Mutating a Minibinder Against a Bacterial Kinase

The starting design was a helical minibinder of 76 residues, modelled against a mostly helical surface of 4-diphosphocytidyl-2C-methyl-D-erythritol kinase from Bacillales. All structures and outcomes described here were computed, and none was measured in an experiment.

Target sequence: MDNQVWGIILAAGFSRRMGEPKLLLPYKGKSLIRHTLDECLKSHLDGMIVVVNPKIKNLVEESQIEGVNEVILNDFSNEGMSTSVKLGLQSLPDSVQAAVFLLGDQPLMTSREVNQIIKDYHRQPNCSIIQAKYEDGMGHPVLFKRNMFPHLLKISGDEGGKSVISKFKEHVYYSEMDKQVIPDIDTQEDYKLLIDGE

Starting binder sequence: MEPLSPEVLEILREAIERGRPEEALADPAIMRYLWERYGAEVFPELETEDELRDYLLKDFGEWFVREALREAEAAQ

Predicted structure:
């Protein structure tokens, strides 16, 4: 079947404000990355790949679980998020018509958000981008149809897909999530707030 | 834009099968197709097909070559 939707989990970023390896920090009995992966595995994604920093040996092993189609090693992650986006896109099979980008440092993301994005992708044939819209802002997941891949392959630096979303904003459908934006875990304070809220 | 001829499609397939998809970028009809498909929209800063070929040889050429074959086969 030619109309597959795959997830690309971005998990290779530098932790400039927090000591590596933040994605391996425990929360409710699992690493932060496992929360994200487990929710993606519960979703309607047809496949998923994870882009990781290979210098973090335990992160590679933690990402190699049943249901993850491929773990991609990004040796150039220090050059910015764009390198991870490009590696993820280049690894997708030809059957994939849309990619959903997800952040490995959002352990509170659930399959509900991913499934809403996939549902809206199927119901919005005239849009090229499906972006999560929360009560207090825009965020992930973000779906790009294959016709956006050439534009994403051109980005640079630490920009993810924001420049492409801005350039093609007339082709964006906003999936309403009816909740507050999902926090990134970027700093020790972010992590403390996360575990204190247990 | 003009569809790729069966002869040019075979050049694409053979380059990909050899594991050297970038060699397809030497073909003028393939480069014309890529330029018409992507030049104005994706690479507006480039002025010529040769500039696009040079860019693709440095970065991502394989993806664009495989995508050209995928699009051509989907249209059949």

The binder's Y38 and V42 in helix 3, with W63 and F64 in helix 5, gathered around target P150. Binder E41 hydrogen-bonded to target H151, while F43 and E45 in the following loop met target K154. Another loop residue, F60, lay against target K86 and Q90, and binder E67 and R70 reached target R146. This design was the first reference, the standard to be mutated and compared against until a variant surpassed it.

The first design changed E to D at position 67, and predicted affinity was lower. Both side chains formed a salt bridge with target R146, so the shorter aspartate may have made the pairing with poorer geometry.

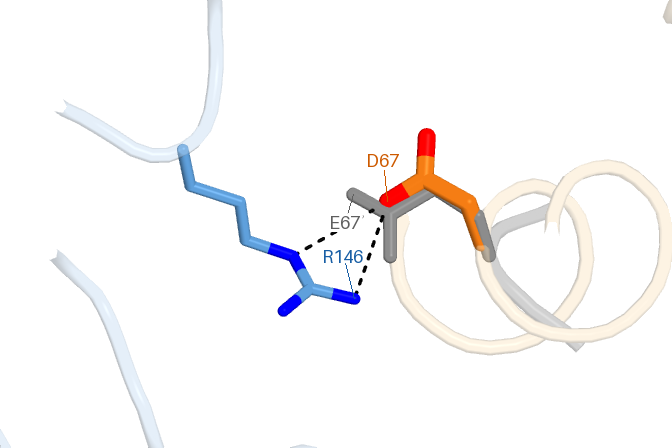
E to D at position 67 beside target R146, with the old side chain gray, the new one orange and the target blue. Only one of the repeated predictions is pictured each time, with dashes for its possible hydrogen bonds; the text goes by what most predictions agree on, which may be fewer bonds.

Mutating W to D at position 63 was predicted to be strongly deleterious. The tryptophan had rested on target F149, P150 and L153, and the variant had no reliable binding pose. A small, charged side chain probably could not cover this nonpolar patch.

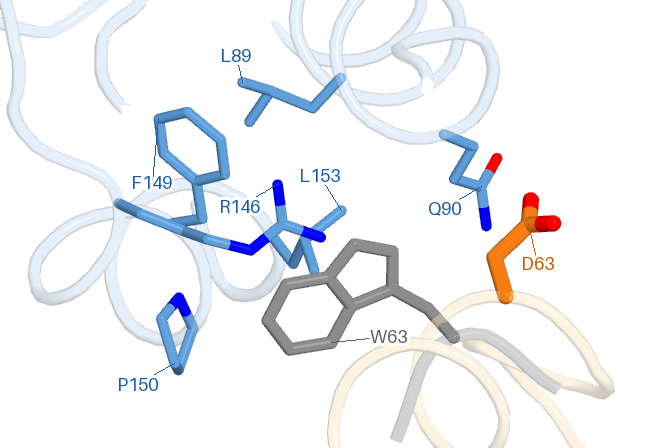
W to D at position 63, overlaid on the reference pose near target F149, P150 and L153.

The next design combined P to D at position 44, F to K at 64 and R to K at 70, with a large negative predicted effect. Loop residue P44 had grazed target K154, F64 had covered target P150, and R70 had lain against target D94 and R146. The variant could not be placed confidently. A charge beside P150 is a plausible cause, although no mutation was isolated.

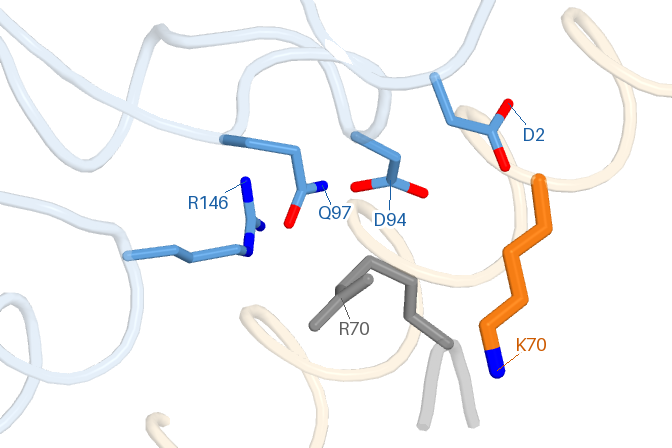
R to K at position 70, overlaid on the reference pose near target D94, Q97 and R146.

With D to L at position 59, F to Y at 64 and R to L at 70, predicted affinity was far lower. Loop residue D59 had only brushed target K86, whereas F64 and R70 had made fuller contacts. No dependable pose emerged, perhaps because of the new hydroxyl near target P150 or the leucine among charged residues.

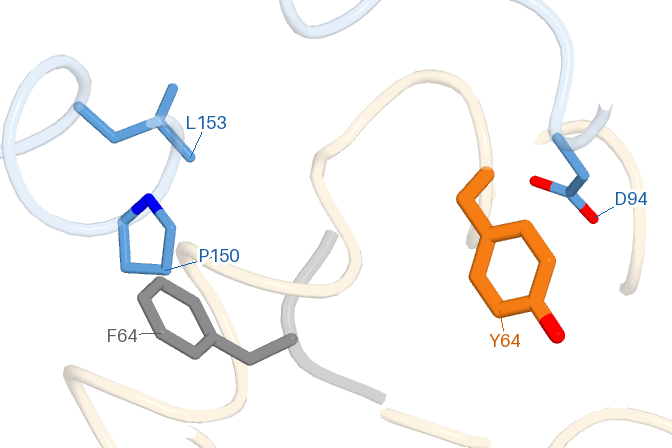
F to Y at position 64, overlaid on the reference pose near target D94, P150 and L153.

Changing F to N at position 43 was predicted to be highly deleterious. The ring had leaned on target K154, and without it the binder's placement was uncertain. Lysine has a long hydrocarbon stem, which phenylalanine probably covered better than a small amide could.

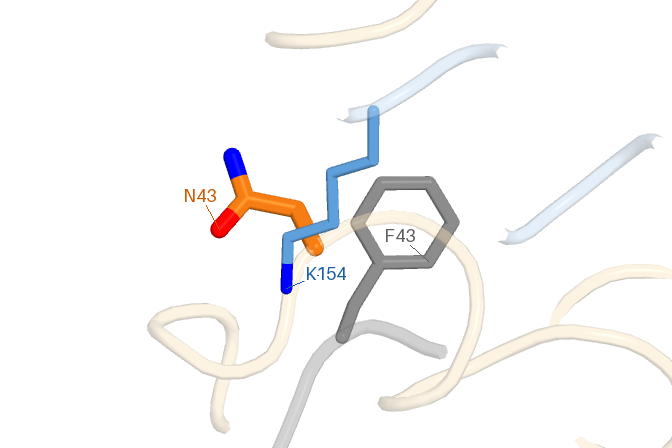
F to N at position 43, overlaid on the reference pose beside target K154.

For F to S at position 60, the predicted effect was large and positive. Phenylalanine had pressed against target K86 and Q90, whereas serine only skimmed target Q90 and L153. Less contact does not itself explain a gain, but removing the ring may have let its neighbours settle, since binder D59 now formed a salt bridge with target K86. This design became the reference.

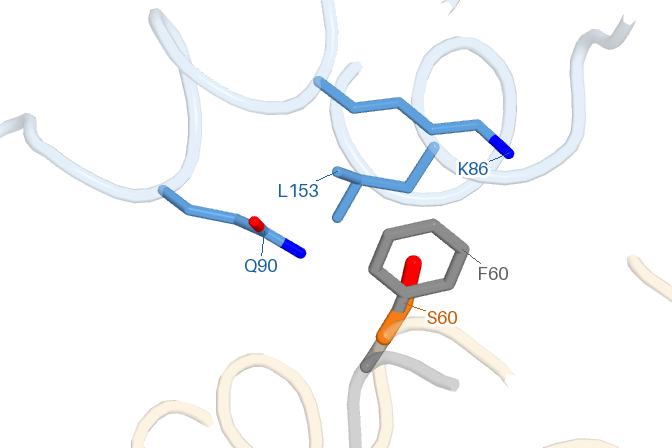
F to S at position 60, with target K86, Q90 and L153.

On that background, E to K at position 45, Y to F at 55 and E to N at 67 gave much lower predicted affinity. E45 and E67 had formed salt bridges with target K154 and R146, respectively, while Y55 in helix 4 had lightly touched target L153 and K154. Reversing one charge and removing the other could explain why no convincing pose remained.

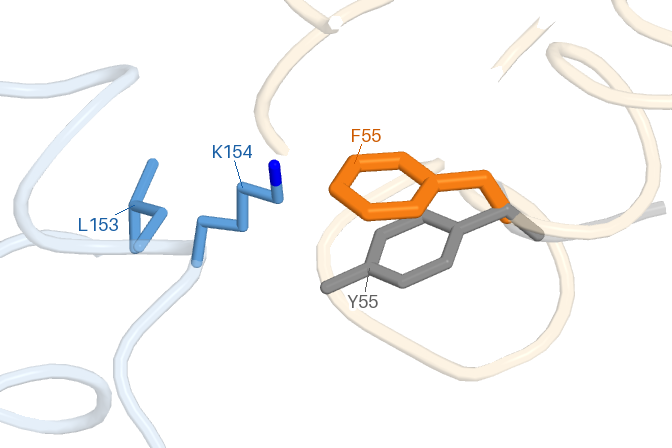
Y to F at position 55, overlaid on the reference pose near target L153 and K154.

Together, E to D at position 41, F to A at 43 and D to R at 59 were predicted to be severely deleterious. The original residues had met target H151, K154 and K86, respectively, and the variant lacked a reliable pose. Shorter reach, loss of the ring and a positive charge facing K86 could each have contributed.

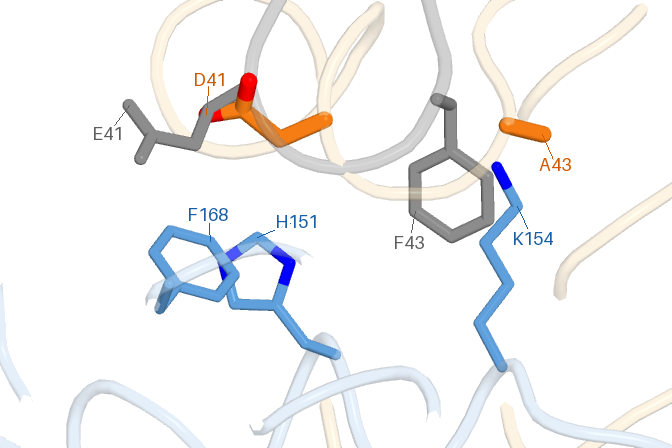
E to D at position 41 and F to A at 43, overlaid on the reference pose near target H151, K154 and F168.

Another design carried V to R at position 42, R to Y at 70 and A to W at 74, and its predicted affinity was far lower. V42 had nestled against target P150 and H151, with a backbone hydrogen bond to target K154. R70 had met target D94 and R146, while A74, further along helix 5, had no lasting contact. The pose became uncertain, possibly because arginine could not fit the valine's site.

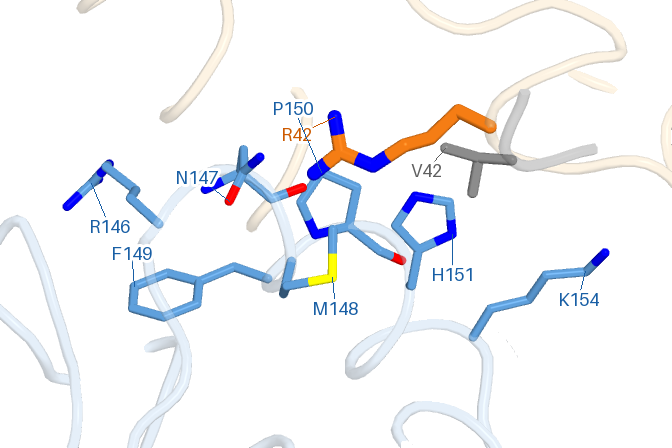
V to R at position 42, overlaid on the reference pose near target P150, H151 and K154.

The combination of G to R at position 19, E to L at 23 and Y to F at 38 was predicted to be beneficial. Neither loop position 19 nor position 23 in helix 2 held a steady target contact before or after, and both rings at 38 lay on target P150. Losing the hydroxyl may have suited that nonpolar contact, but the other mutations could have acted through the binder's fold or charge. All three joined S60 in the new reference.

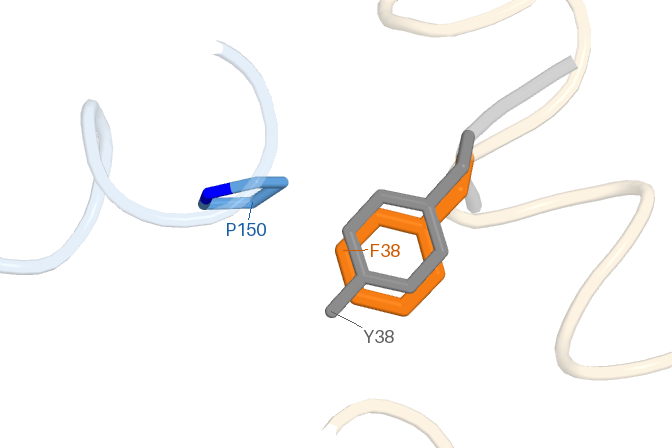
Y to F at position 38, beside target P150.

Mutating M to P at position 1 was predicted to be neutral. Neither residue engaged the target consistently from this end of the chain, and the reference kept its methionine.

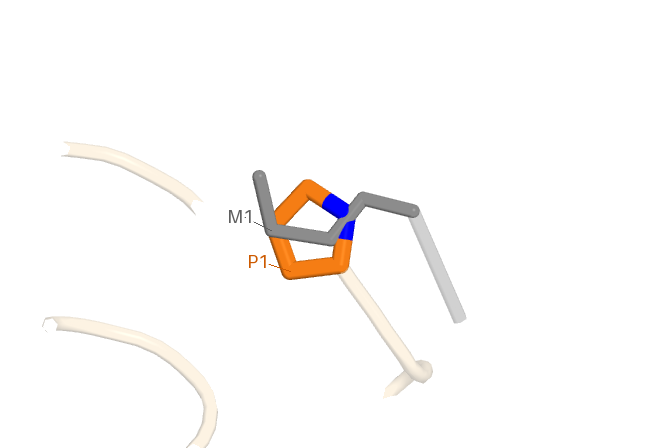
M to P at position 1, with no target residue near enough to show.

The predicted effect of V to L at position 42, F to Q at 43 and R to W at 70 was strongly negative. V42 had fitted among target P150, H151 and K154, with F43 also on that lysine and R70 on target D94 and R146. No trustworthy pose was found. Crowding by leucine or tryptophan, or loss of the ring at 43, may have been responsible.

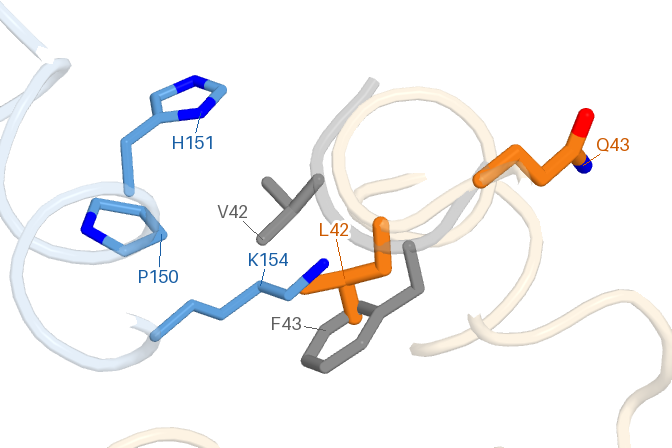
V to L at position 42 and F to Q at 43, overlaid on the reference pose near target P150, H151 and K154.

After E to H at position 41, E to H at 45 and D to E at 59, predicted affinity was much lower. E41 had hydrogen-bonded to target H151, and E45 and D59 had paired with target K154 and K86. The variant's placement was unresolved. Largely uncharged histidines probably replaced the acids poorly, though the longer side chain at 59 may also have mattered.

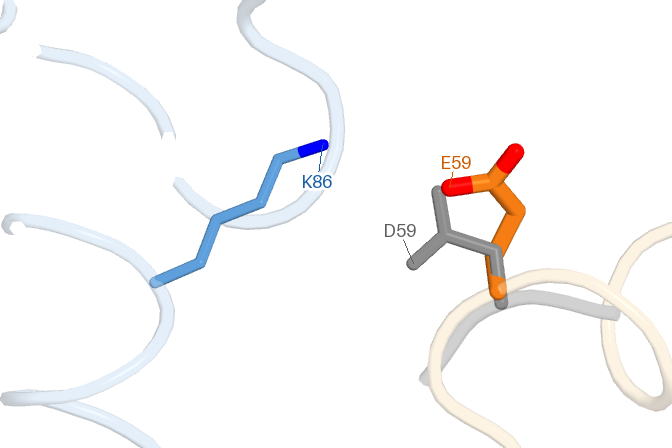
D to E at position 59, overlaid on the reference pose beside target K86.

Changing W to N at position 63 had a large negative predicted effect. Tryptophan had spanned target Q90, F149, P150 and L153, and asparagine yielded no dependable pose. Since asparagine is neutral, the earlier loss with aspartate probably reflected more than charge.

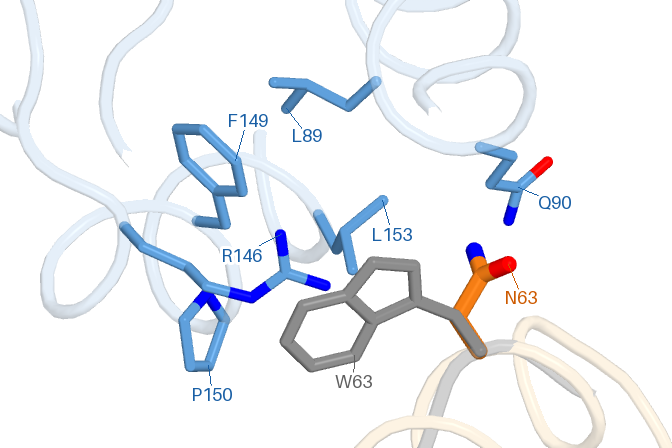
W to N at position 63, overlaid on the reference pose near target Q90, F149, P150 and L153.

The mutation W to Y at position 63 was predicted to be strongly deleterious. Tyrosine still reached target Q90, F149 and L153 but lost P150, and binder V42 lost its contact with target H151. An aromatic ring alone was apparently insufficient, and the broader indole may have helped seat the neighbouring helix.

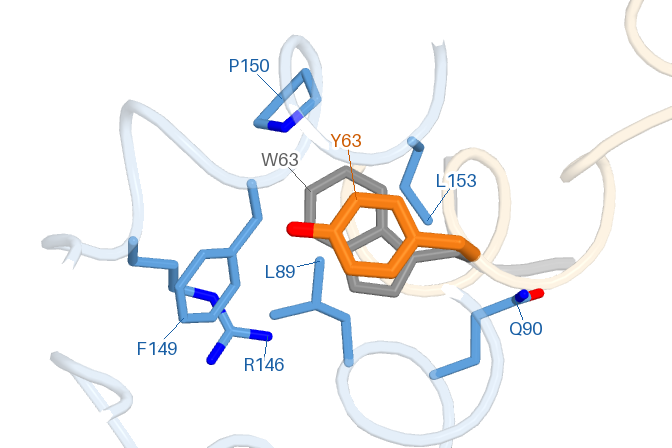
W to Y at position 63, with target Q90, F149, P150 and L153.

With F to I at position 38, predicted affinity was far lower. The ring had rested on target P150, and the isoleucine variant could not be positioned reliably. Aromatic faces often stack well on proline, which may explain why tyrosine and phenylalanine both served better than a branched side chain.

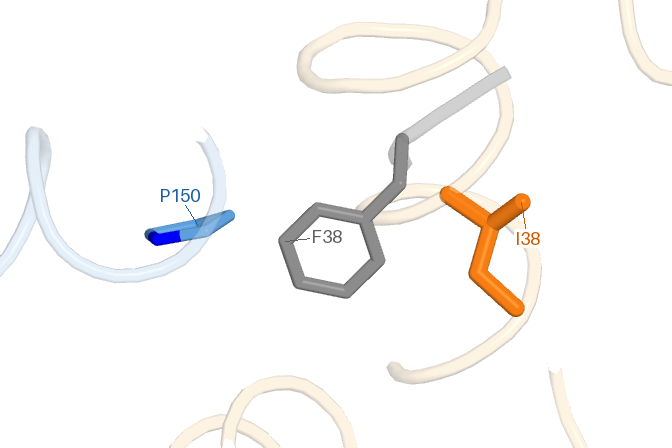
F to I at position 38, overlaid on the reference pose beside target P150.

For F to P at position 43, the predicted effect was strongly negative. Phenylalanine had covered target K154, and the variant had no convincing pose. As with asparagine, losing the ring was a likely cause, and proline may also have distorted the loop.

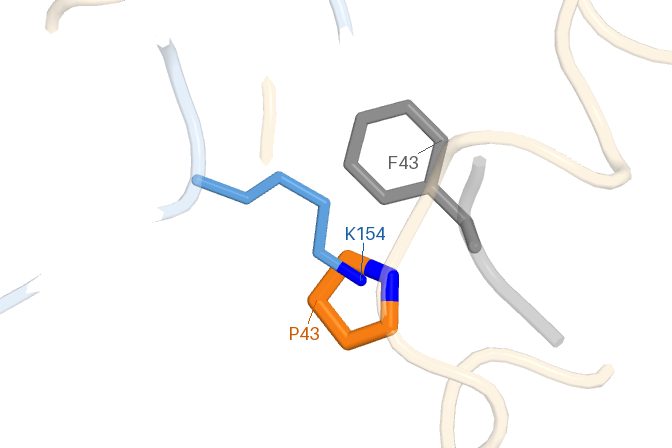
F to P at position 43, overlaid on the reference pose beside target K154.

The best design overall combined F to S at position 60 with G to R at 19, E to L at 23 and Y to F at 38. Its predicted affinity was far higher than that of the starting design, and its interface was modelled with confidence.

Final binder sequence: MEPLSPEVLEILREAIERRRPELALADPAIMRYLWERFGAEVFPELETEDELRDYLLKDSGEWFVREALREAEAAQ

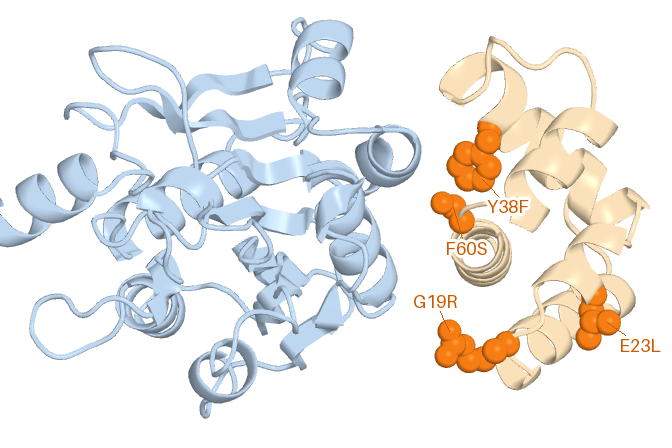
The final complex, with the target pale blue, the binder pale orange and the side chains that differ from the start as orange spheres.

The predictions favored a nonpolar cluster around target P150, with tryptophan at binder position 63, an aromatic ring at 38, valine at 42 and phenylalanine at 64, plus phenylalanine at 43 against target K154. Acidic residues surrounded it, with binder E41, E45, D59 and E67 meeting target H151, K154, K86 and R146, respectively, while binder R66 and R70 lay against target D94. Preferences at 41, 42, 45, 59, 64 and 70 are less certain because these positions changed only in combinations, and 66 was never varied.

The predictions argued against shrinking W63, removing the aromatic rings at 38 and 43, or shortening E67. At position 60 they favored a small serine over phenylalanine, even though the larger residue touched the target more.